# Edits to an antibody Fv against the Ash1 BAH domain

The target was the BAH domain of the *Drosophila melanogaster* histone-lysine N-methyltransferase Ash1.

Target sequence: KVLPTKKHTYETIGAIDYQECDIFRVEHLWKNELGKRFIFGHHFLRPHETFHEPSRRFYPNEVVRVSLYEVVPIELVIGRCWVLDRTTFCKGRPMECNDEDHCYICELRVDKTARFFSKAK

Starting Fv, numbered sequentially along each chain: VH: EVQLVESGGGLVKPGGSLRLSCAASGFSVGTRHMHWVRQTPEKRLEWVATISPYGGKTYFPDSVKGRFTISRDNAKNSLYLQMNSLRAEDTAVYYCARDPNSPSMPTYYGMTVWGQGTTVTVSS VL: DIVMTQTPLSLSVTPGQPASISCKSSQRLQDSDGDSYLNWYLQKPGQSPQLLIYYASRRYSGVPDRFSGSGSGTDFTLKISRVEAEDVGVYYCMQALQLPLTFGGGTKVEIK

In silico complex, binder last:
């Protein structure tokens, strides 16, 4: 297997729409014996996909880190995105980020049951 | 914006075959659990097939196992139900349905987006 | 297979009055986490089913708060606190604990 040099570590999967796509952190890229290409990494959840307290507030573009690892066929990747902590987001977007790129804020993580929140690191 | 549209229903004789199609828009069919559910003339709802995201494991009830297959084509963004050895009791309106949650969500049987259905009639 | 039994078969309700629908399963729908894998759907006339309640008591996005689900184990209830004209249709429960997924027989709700 060949691991190419990564330029971006976050991808949107499955939809162009900002609210329908999955957000994914890529850790490895490879191809199988038949030449089919895959990514390996973990998801982010949207607040409505978690079991948060009803009164809890989230930023409009906030996502939550979860250590649920997955192998995804590369043809489902739509494009790159940015996942930033609040401090970095408030300083402005990275220079490489276009106005049309998806930018998300991630402050928190949840356990695999999507119930127990802690600070993301 | 998310939509599912079924097609391929019709009249078929017992023992015949049909292939149903479900065209999806607004999302990629490979990223969600996708289902076929049928509604009999008596208005009962019966689950008939599921395909999981990505790798596409498939699941069927005993009533159709071995006769029906479920598949998808990511390039055409479409879900299919191949129905073989059809019987009169397979007569129903067939719906495709999407679980709206990502594969990482603990709940995966939400079936919140349904197509309009396509009618299959199995009769001599 | 888990058998789902709904009562009543039909229900005629004066507008503005409450309605209650029962769903009973042939075995417990709770897993070790304590969550009840029971969904409620509404099929309005001429339409496809739509999800109302999941996990027995959680309202799906956009569902009015006059709909509430309750119950655990094998006994579940859907309540409509004030029935409106748009609530007419057939209500189905479904267990999502195990395959095969199975639905109740349906409860038709009408306005009178």
């Amino acid at each position: 297997k060949v691991l190419p040099t990564k330029k971006h570590t976050y991808e949107t999967i499955g939809a162009i729409d900002y609210q329908e796509c999955d957000i994914f952190r890529v850790e490895h890229l490879w191809k199988n014996e038949l030449g089919k290409r895959f990514i390996f990494g973990h998801h982010f959840l949207r607040p409505h996909e978690t079991f948060h307290e009803p009164s809890r507030r989230f930023y409009p573009n906030e996502v939550v880190r979860v250590s649920l690892y997955e192998v995804v066929p590369i043809e489902l990747v739509i494009g790159r995105c940015w996942v930033l902590d609040r401090t970095t987001f408030c300083k402005g977007r990275p220079m490489e980020c276009n106005d049309e790129d998806h930018c998300y804020i991630c402050e928190l993580r949840v356990d695999k049951t999507a119930r127990f929140f802690s600070k993301a690191k | 914006e998310v939509q599912l549209v079924e097609s391929g229903g019709g009249l078929v004789k017992p023992g015949g075959s049909l292939r149903l199609s479900c065209a999806a828009s607004g999302f990629s069919v490979g990223t969600r659990h996708m289902h076929w559910v049928r509604q009999t003339p008596e208005k009962r709802l019966e689950w008939v097939a599921t395909i999981s995201p990505y790798g596409g494991k498939t699941y069927f009830p005993d009533s159709v196992k071995g006769r029906f297959t479920i598949s998808r084509d990511n390039a055409k963004n479409s879900l299919y139900l191949q129905m073989n050895s059809l019987r009169a009791e397979d007569t129903a309106v067939y719906y495709c349905a999407r679980d709206p949650n990502s594969p990482s969500m603990p709940t995966y049987y939400g079936m919140t987006v349904w197509g309009q259905g396509t009618t299959v009639t199995v009769s001599s | 297979d888990i058998v789902m039994t709904q009562t009543p078969l039909s229900l005629s309700v004066t507008p503005g009055q409450p309605a209650s629908i029962s769903c009973k399963s042939s075995q417990r729908l709770q897993d070790s986490d304590g969550d009840s894998y029971l969904n409620w759907y509404l099929q309005k006339p001429g339409q496809s089913p739509q999800l109302l309640i999941y996990y027995a008591s959680r309202r799906y996005s956009g569902v009015p708060d006059r709909f509430s689900g309750s119950g655990s184990g094998t006994d579940f209830t859907l309540k409509i606190s004030r029935v409106e004209a748009e609530d007419v249709g057939v209500y189905y429960c479904m267990q999502a604990l195990q395959l095969p997924l199975t639905f109740g027989g349906g409860t038709k709700v009408e306005i009178k």

All structures, and all gains, losses and ties, were computed rather than measured.

## Trial 1

VH serine 28 was changed to isoleucine and VL arginine 58 to asparagine. The serine had hydrogen-bonded to the backbone of target Gly14, and the arginine had rested on target Phe51. Predicted binding was about the same, and neither edit was kept. VH Ile28 reached target Leu76 while VL Asn58 made no lasting contact, so a gain may have offset a loss.

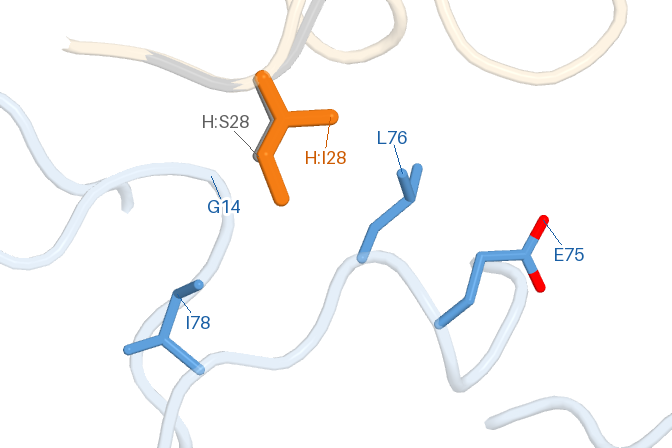
VH serine 28 to isoleucine, with the old side chain gray, the new one orange, and target Gly14, Glu75, Leu76 and Ile78 blue. Throughout, dashed lines are the polar contacts of just the one model drawn; a bond that most other predictions lack is treated as absent in the text.

## Trial 2

VH arginine 32, salt-bridged to target Asp22, was changed to lysine, and VH methionine 111, which had no stable contact, to proline. The calculation disfavored the pair, which was dropped. The complex could not be modelled reliably. Lysine may reach the aspartate less well, or proline may distort CDR-H3.

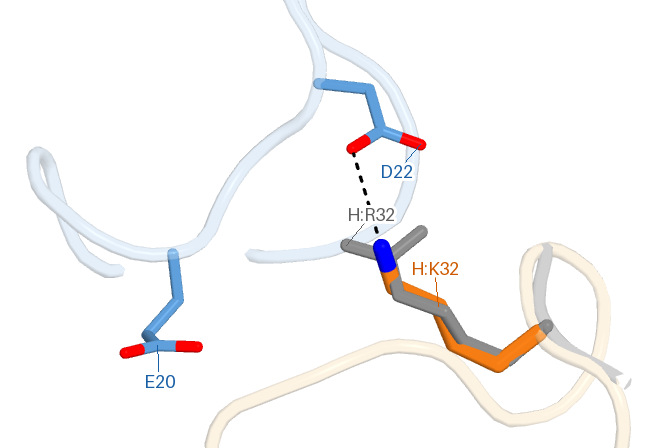
VH arginine 32 to lysine, with target Glu20 and Asp22.

## Trial 3

In CDR-H1, VH serine 28 was changed to isoleucine, glycine 30 to leucine and threonine 31 to serine. The first had contacted target Gly14, the second had grazed target Leu76 and the third had packed against it. The variant was predicted to bind far more weakly and was discarded. No dependable placement emerged, so contacts could not explain the loss.

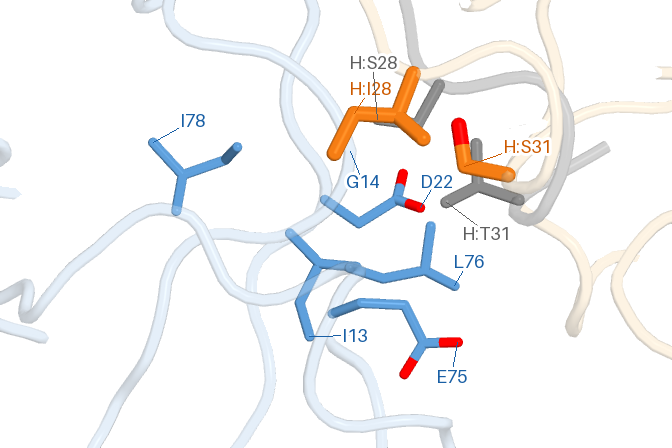
VH serine 28 to isoleucine and threonine 31 to serine, with target Gly14, Asp22 and Leu76.

## Trial 4

VH serine 28, hydrogen-bonded to target Gly14, was changed to isoleucine alone. The modelled interface improved, and this became the working design. VH Ile28 gave up the side-chain hydrogen bond but kept the main-chain one and added packing against target Leu76. Covering that leucine probably outweighed the lost hydroxyl. Comparison with trial 1 suggested that VL Arg58 also contributed.

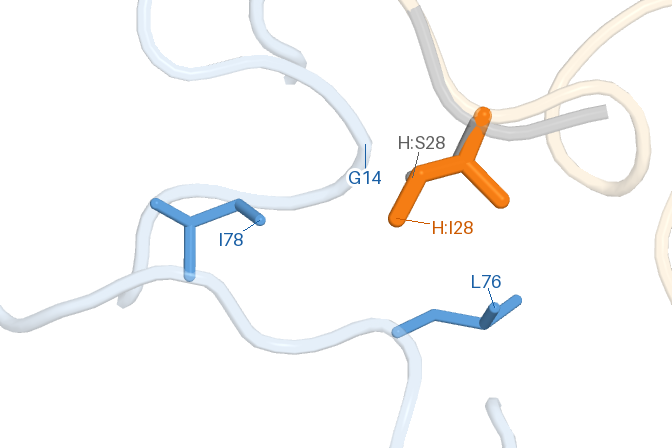
VH serine 28 to isoleucine, with target Gly14, Leu76 and Ile78.

## Trial 5

VH threonine 31, which lay against target Gly14 and Leu76, was changed to serine. The modelled interface probably deteriorated, and the edit was set aside. VH Ser31 hydrogen-bonded to the target Gly14 backbone, but the Fv shifted, and VH Ile28 lost its main-chain bond and its contact with target Leu76. The threonine methyl may have steadied the loop in this background.

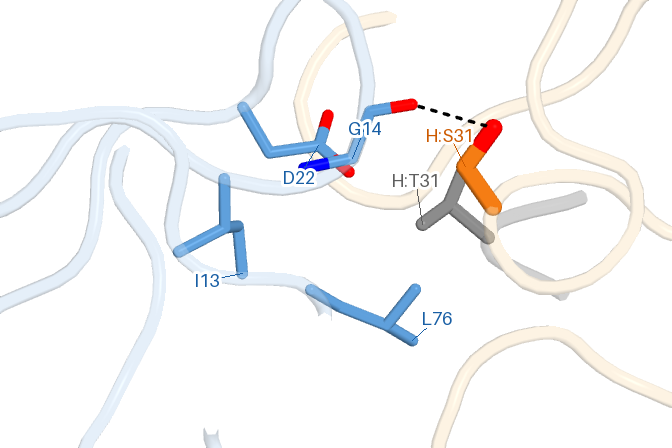
VH threonine 31 to serine, with target Ile13, Gly14, Asp22 and Leu76.

## Trial 6

VH threonine 31 was changed to serine, proline 103 to leucine and proline 106 to phenylalanine. The first had touched target Gly14 and Leu76, the second target His43, and the third nothing consistently. The calculation showed no clear preference, so the working design stood. VH Leu103 stayed on target His43 and VH Phe106 reached target Leu68, perhaps balancing looser contact at VH Ser31 and a lost salt bridge between VL Asp33 and target Arg115.

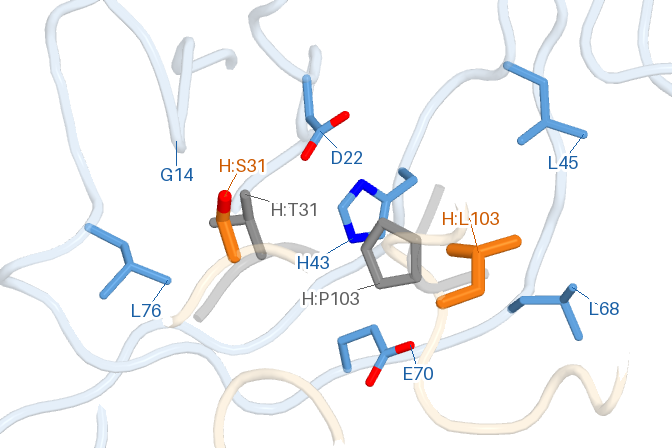
VH proline 103 to leucine and threonine 31 to serine, with target Gly14, His43, Leu68 and Leu76.

## Trial 7

The edits were VH glycine 26 to arginine, VH serine 104 to isoleucine and VL tyrosine 37 to glutamine. The glycine had brushed target Ala15 and Glu20, the serine had packed against target Leu68, and the tyrosine had skimmed target Arg115. The set was predicted to diminish binding greatly and was dropped. With no trustworthy model of the complex, the cause remained unresolved.

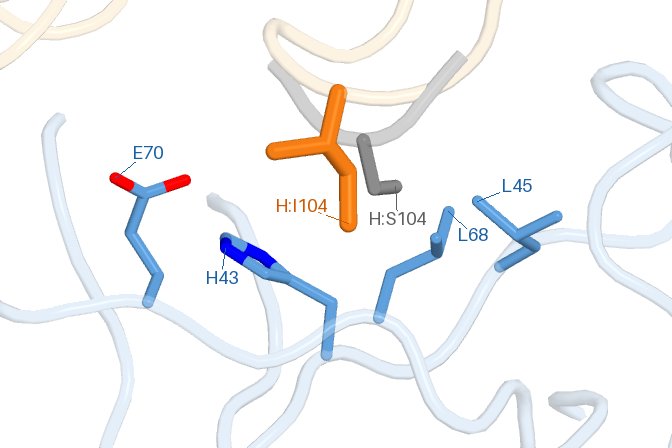
VH serine 104 to isoleucine, with target His43, Leu45, Leu68 and Glu70.

## Trial 8

VH threonine 31 was changed to serine, proline 103 to threonine and glycine 110 to lysine. The first had contacted target Gly14 and Leu76 and the second target His43, while the glycine had no regular partner. The variant was predicted to bind more tightly, and all three edits were carried forward.

VH Thr103 packed against target His43 and Leu68, whereas VH Ser31 and Lys110 made only light contact. New hydrogen bonds joined VH Ser102 to target Asp22 and the VH Ser104 backbone to target Glu70, although the VH Ser102 backbone released target Glu49. Replacing proline may have let CDR-H3 settle differently, but no edit could be credited alone.

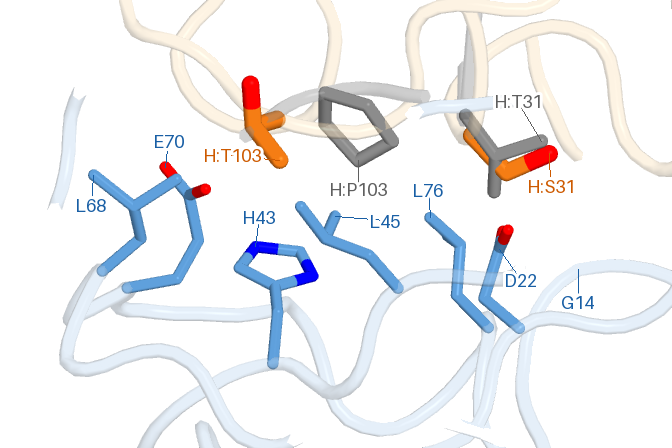
VH proline 103 to threonine and threonine 31 to serine, with target Asp22, His43, Leu68 and Glu70.

## Trial 9

VH glycine 55, which lacked a stable contact, was changed to leucine, and VH proline 100, which just reached target Glu49, to serine. The calculation slightly favored the pair, and both entered the working design. VH Leu55 grazed target Val71, and VH Ser100 grazed target His48 and Glu49. Such marginal contacts did not clearly explain the gain.

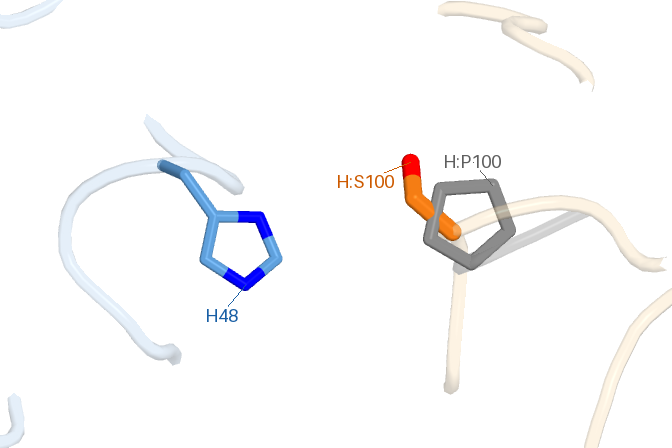
VH proline 100 to serine, with target His48.

## Trial 10

VH phenylalanine 27, lightly touching target Gly14 and Ala15, was changed to tyrosine, and VL aspartate 31, salt-bridged to target Arg115, to tryptophan. Predicted binding hardly moved, and neither edit was retained. The tyrosine behaved like its predecessor, and the tryptophan found no partner. New packing of VH Thr107 against target Ala114 may have compensated for the missing salt bridge.

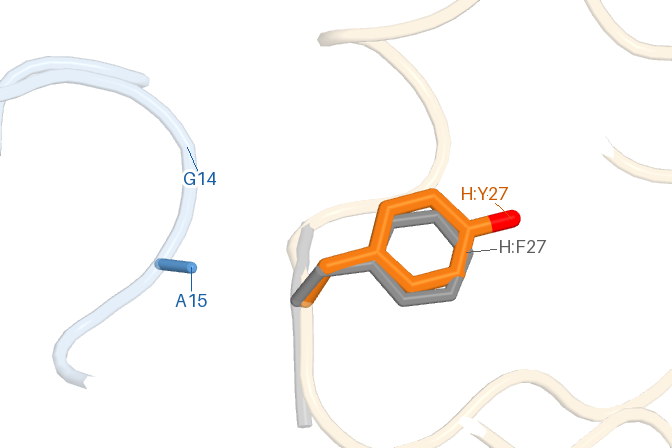
VH phenylalanine 27 to tyrosine, with target Gly14 and Ala15.

## Trial 11

VH proline 106, which had no persistent contact, was changed to leucine. The edit was predicted to boost binding and joined the working design. VH Leu106 packed against target Leu45 and Leu68, probably covering a hydrophobic patch that the compact proline ring could not reach.

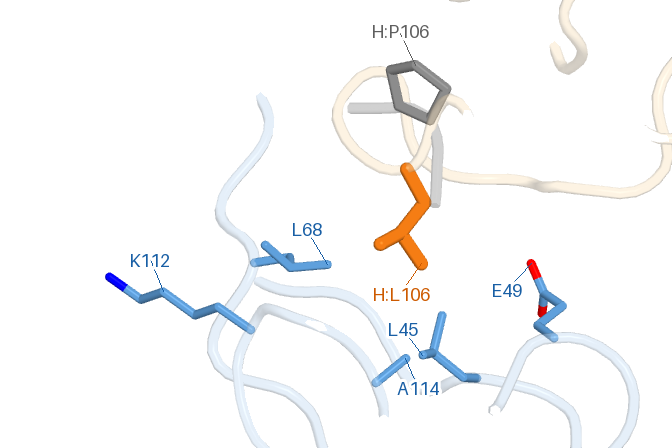
VH proline 106 to leucine, with target Leu45, Glu49 and Leu68.

## Trial 12

VH tyrosine 108, which rested on target Phe51, was changed to serine. The calculation rated the variant about equal, and tyrosine stayed. The serine did not engage the target, and the salt bridge from VL Asp31 to target Arg115 also disappeared. Both interactions therefore seemed dispensable, perhaps because other VL residues still met the same partners.

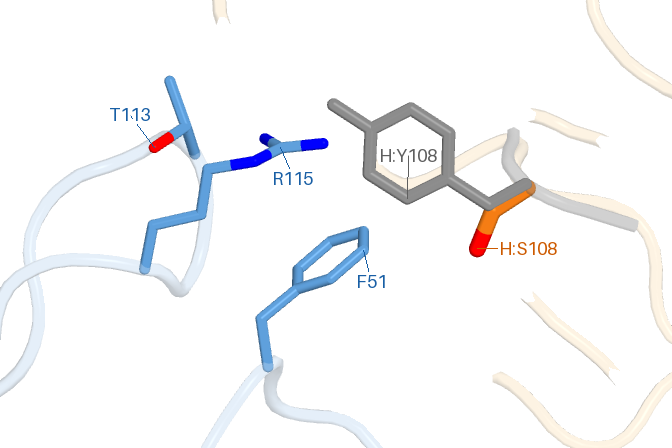
VH tyrosine 108 to serine, with target Phe51, Thr113 and Arg115.

## Trial 13

VH tyrosine 54 was changed to asparagine, threonine 103 to leucine and lysine 110 to histidine. The tyrosine had spanned target His43, Glu70, Val72, Pro73 and Leu76, the threonine had touched His43, and the lysine had hydrogen-bonded to the target His48 backbone. The modelled interface deteriorated, and the edits were discarded.

VH Asn54 hydrogen-bonded to target Glu70 but packed only against Val72 and Pro73. VH Leu103 remained on target His43, VH His110 had no stable contact, and VH Ser102 lost its bonds to target Glu49. Losing the broad aromatic ring and these hydrogen bonds plausibly mattered, though the effects were not separated.

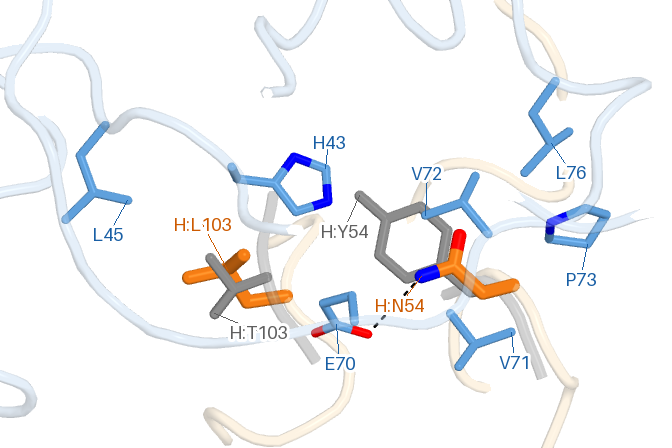
VH tyrosine 54 to asparagine and threonine 103 to leucine, with target His43, Glu70, Val72, Pro73 and Leu76.

## Trial 14

VL tyrosine 55, which lay against target Phe51, was changed to tryptophan. Predicted binding was essentially unchanged, so tyrosine was kept. The larger ring also covered target Thr50, but VH Ser102 traded its bonds to target Glu49 for hydrogen bonding to Asp22. Contacts appeared to be redistributed without net benefit.

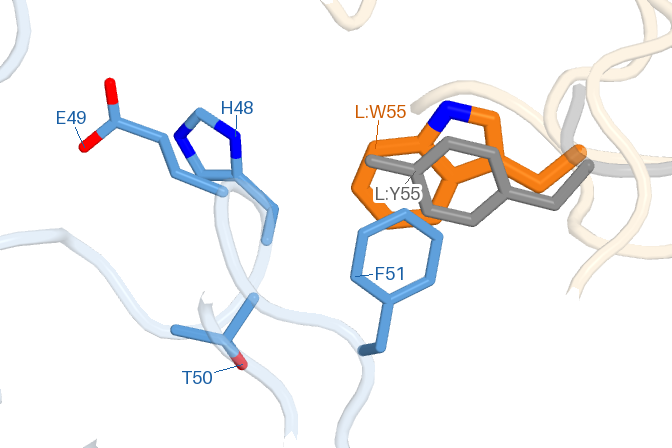
VL tyrosine 55 to tryptophan, with target His48, Glu49, Thr50 and Phe51.

## Trial 15

VH glycine 30, in faint contact with target Leu76, was changed to tryptophan. The variant was predicted to bind more weakly and was not adopted. VH Trp30 packed against target Pro73 and Leu76, while distant contacts around target Phe51 rearranged. The contacts did not explain the decline, though a bulky residue may strain a loop shape that suits glycine.

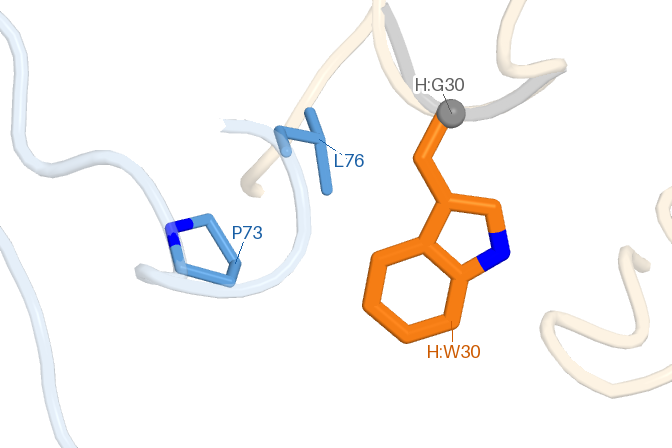
VH glycine 30 to tryptophan, with target Pro73 and Leu76.

## Trial 16

The edits were VH serine 102 to valine, VH leucine 106 to tyrosine and VL arginine 58 to valine. On the target, the serine had touched Asp22 and hydrogen-bonded to Glu49, the leucine had covered Leu45 and Leu68, and the arginine had contacted Phe51 and the His52 backbone. The set was disfavored by the calculation and dropped.

VH Val102 engaged target His43 instead, VH Tyr106 left the leucine patch, and VL Val58 kept only target Phe51. Valine cannot form side-chain hydrogen bonds, and tyrosine may fit the patch poorly, so any of the edits could have contributed.

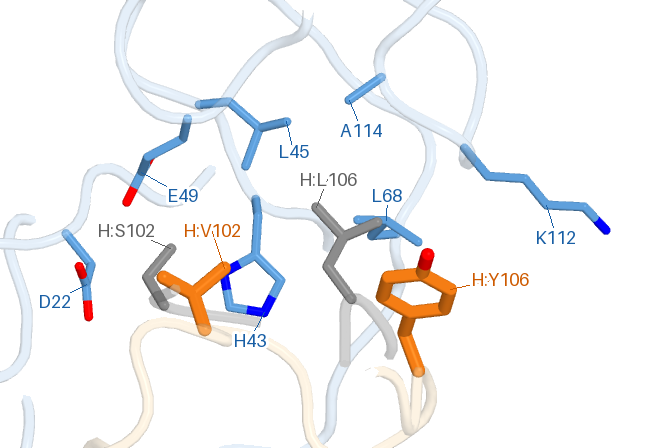
VH serine 102 to valine and leucine 106 to tyrosine, with target Asp22, His43, Leu45, Glu49 and Leu68.

## Trial 17

VL tyrosine 54, a framework residue that skimmed target His48, was changed to asparagine. The modelled interface fared about the same, and the working design stood. VL Asn54 had no lasting contact, suggesting that this peripheral position contributed little.

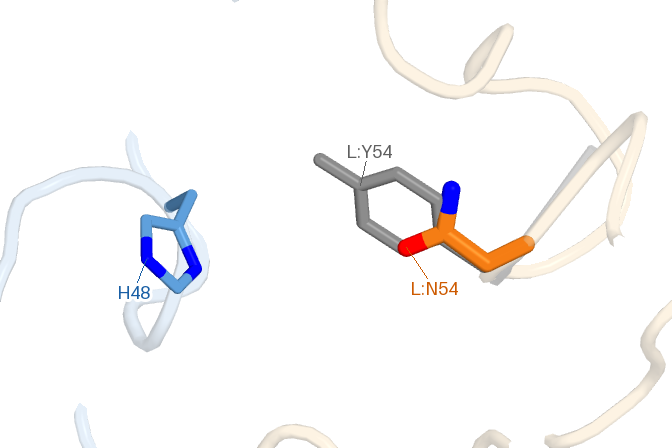
VL tyrosine 54 to asparagine, with target His48.

## Trial 18

VH threonine 103, which sat against target His43, was changed to tyrosine. Predicted binding probably diminished, and threonine was retained. VH Tyr103 packed against target His43, Leu45 and Leu68 and hydrogen-bonded to Glu49. However, VH Arg32 switched its salt bridge from target Asp22 to Glu20, and VH Ser102 lost its packing on target Asp22 and its backbone bond to Glu49. The large ring may have gained contacts at its neighbors' expense.

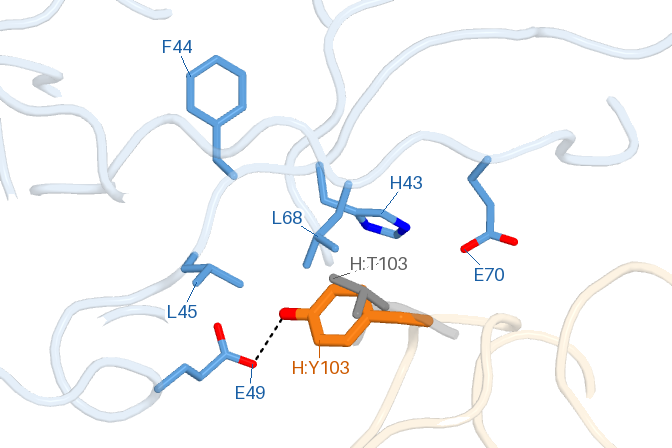
VH threonine 103 to tyrosine, with target His43, Leu45, Glu49 and Leu68.

## Final design and target preferences

The best design was that of trial 11, which was predicted to bind far more tightly than the start. It carried VH Ile28, Ser31, Leu55, Ser100, Thr103, Leu106 and Lys110, with VL unchanged.

Final sequence: VH: EVQLVESGGGLVKPGGSLRLSCAASGFIVGSRHMHWVRQTPEKRLEWVATISPYLGKTYFPDSVKGRFTISRDNAKNSLYLQMNSLRAEDTAVYYCARDSNSTSMLTYYKMTVWGQGTTVTVSS VL: DIVMTQTPLSLSVTPGQPASISCKSSQRLQDSDGDSYLNWYLQKPGQSPQLLIYYASRRYSGVPDRFSGSGSGTDFTLKISRVEAEDVGVYYCMQALQLPLTFGGGTKVEIK

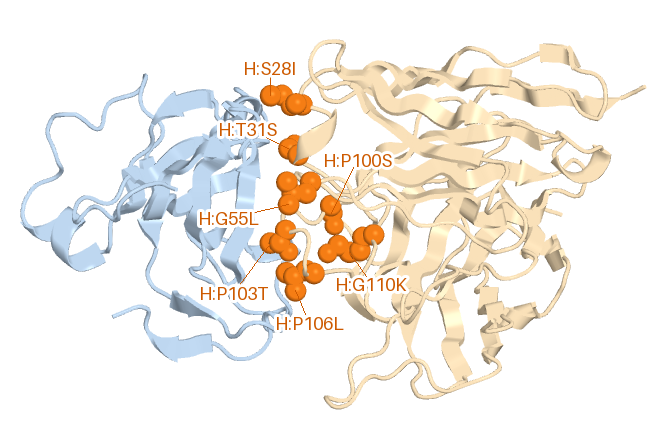
The final complex, with the target pale blue, the binder pale orange and side chains that differ from the start as orange spheres.

The predictions favored aliphatic side chains on the target's leucines: isoleucine at VH 28 against Leu76, and leucine at VH 106 against Leu45 and Leu68. Each was supported by a single edit.

Modelled contacts and combined edits gave less direct support for a broad aromatic at VH 54, arginines at VH 32 and 98 facing target Asp22 and Glu20, and small hydroxyl-bearing residues at VH 102 to 104 beside target His43, Glu49 and Glu70. VH Lys110 bonded to the target His48 backbone. VL Tyr55 and Arg58 covered target Phe51, and VL Asp31, Asp33 and Asp35 paired with target Arg115, although VL Asp31 appeared expendable.

The calculations argued against bulk at VH 30, probably against tyrosine at VH 103 or serine at VH 31 on its own, and against combinations that removed the VH Tyr54 ring or the polar side chains at VH 32, 102 or 104. Added contact was most clearly favored where it covered hydrophobic surface and left the central polar network in place.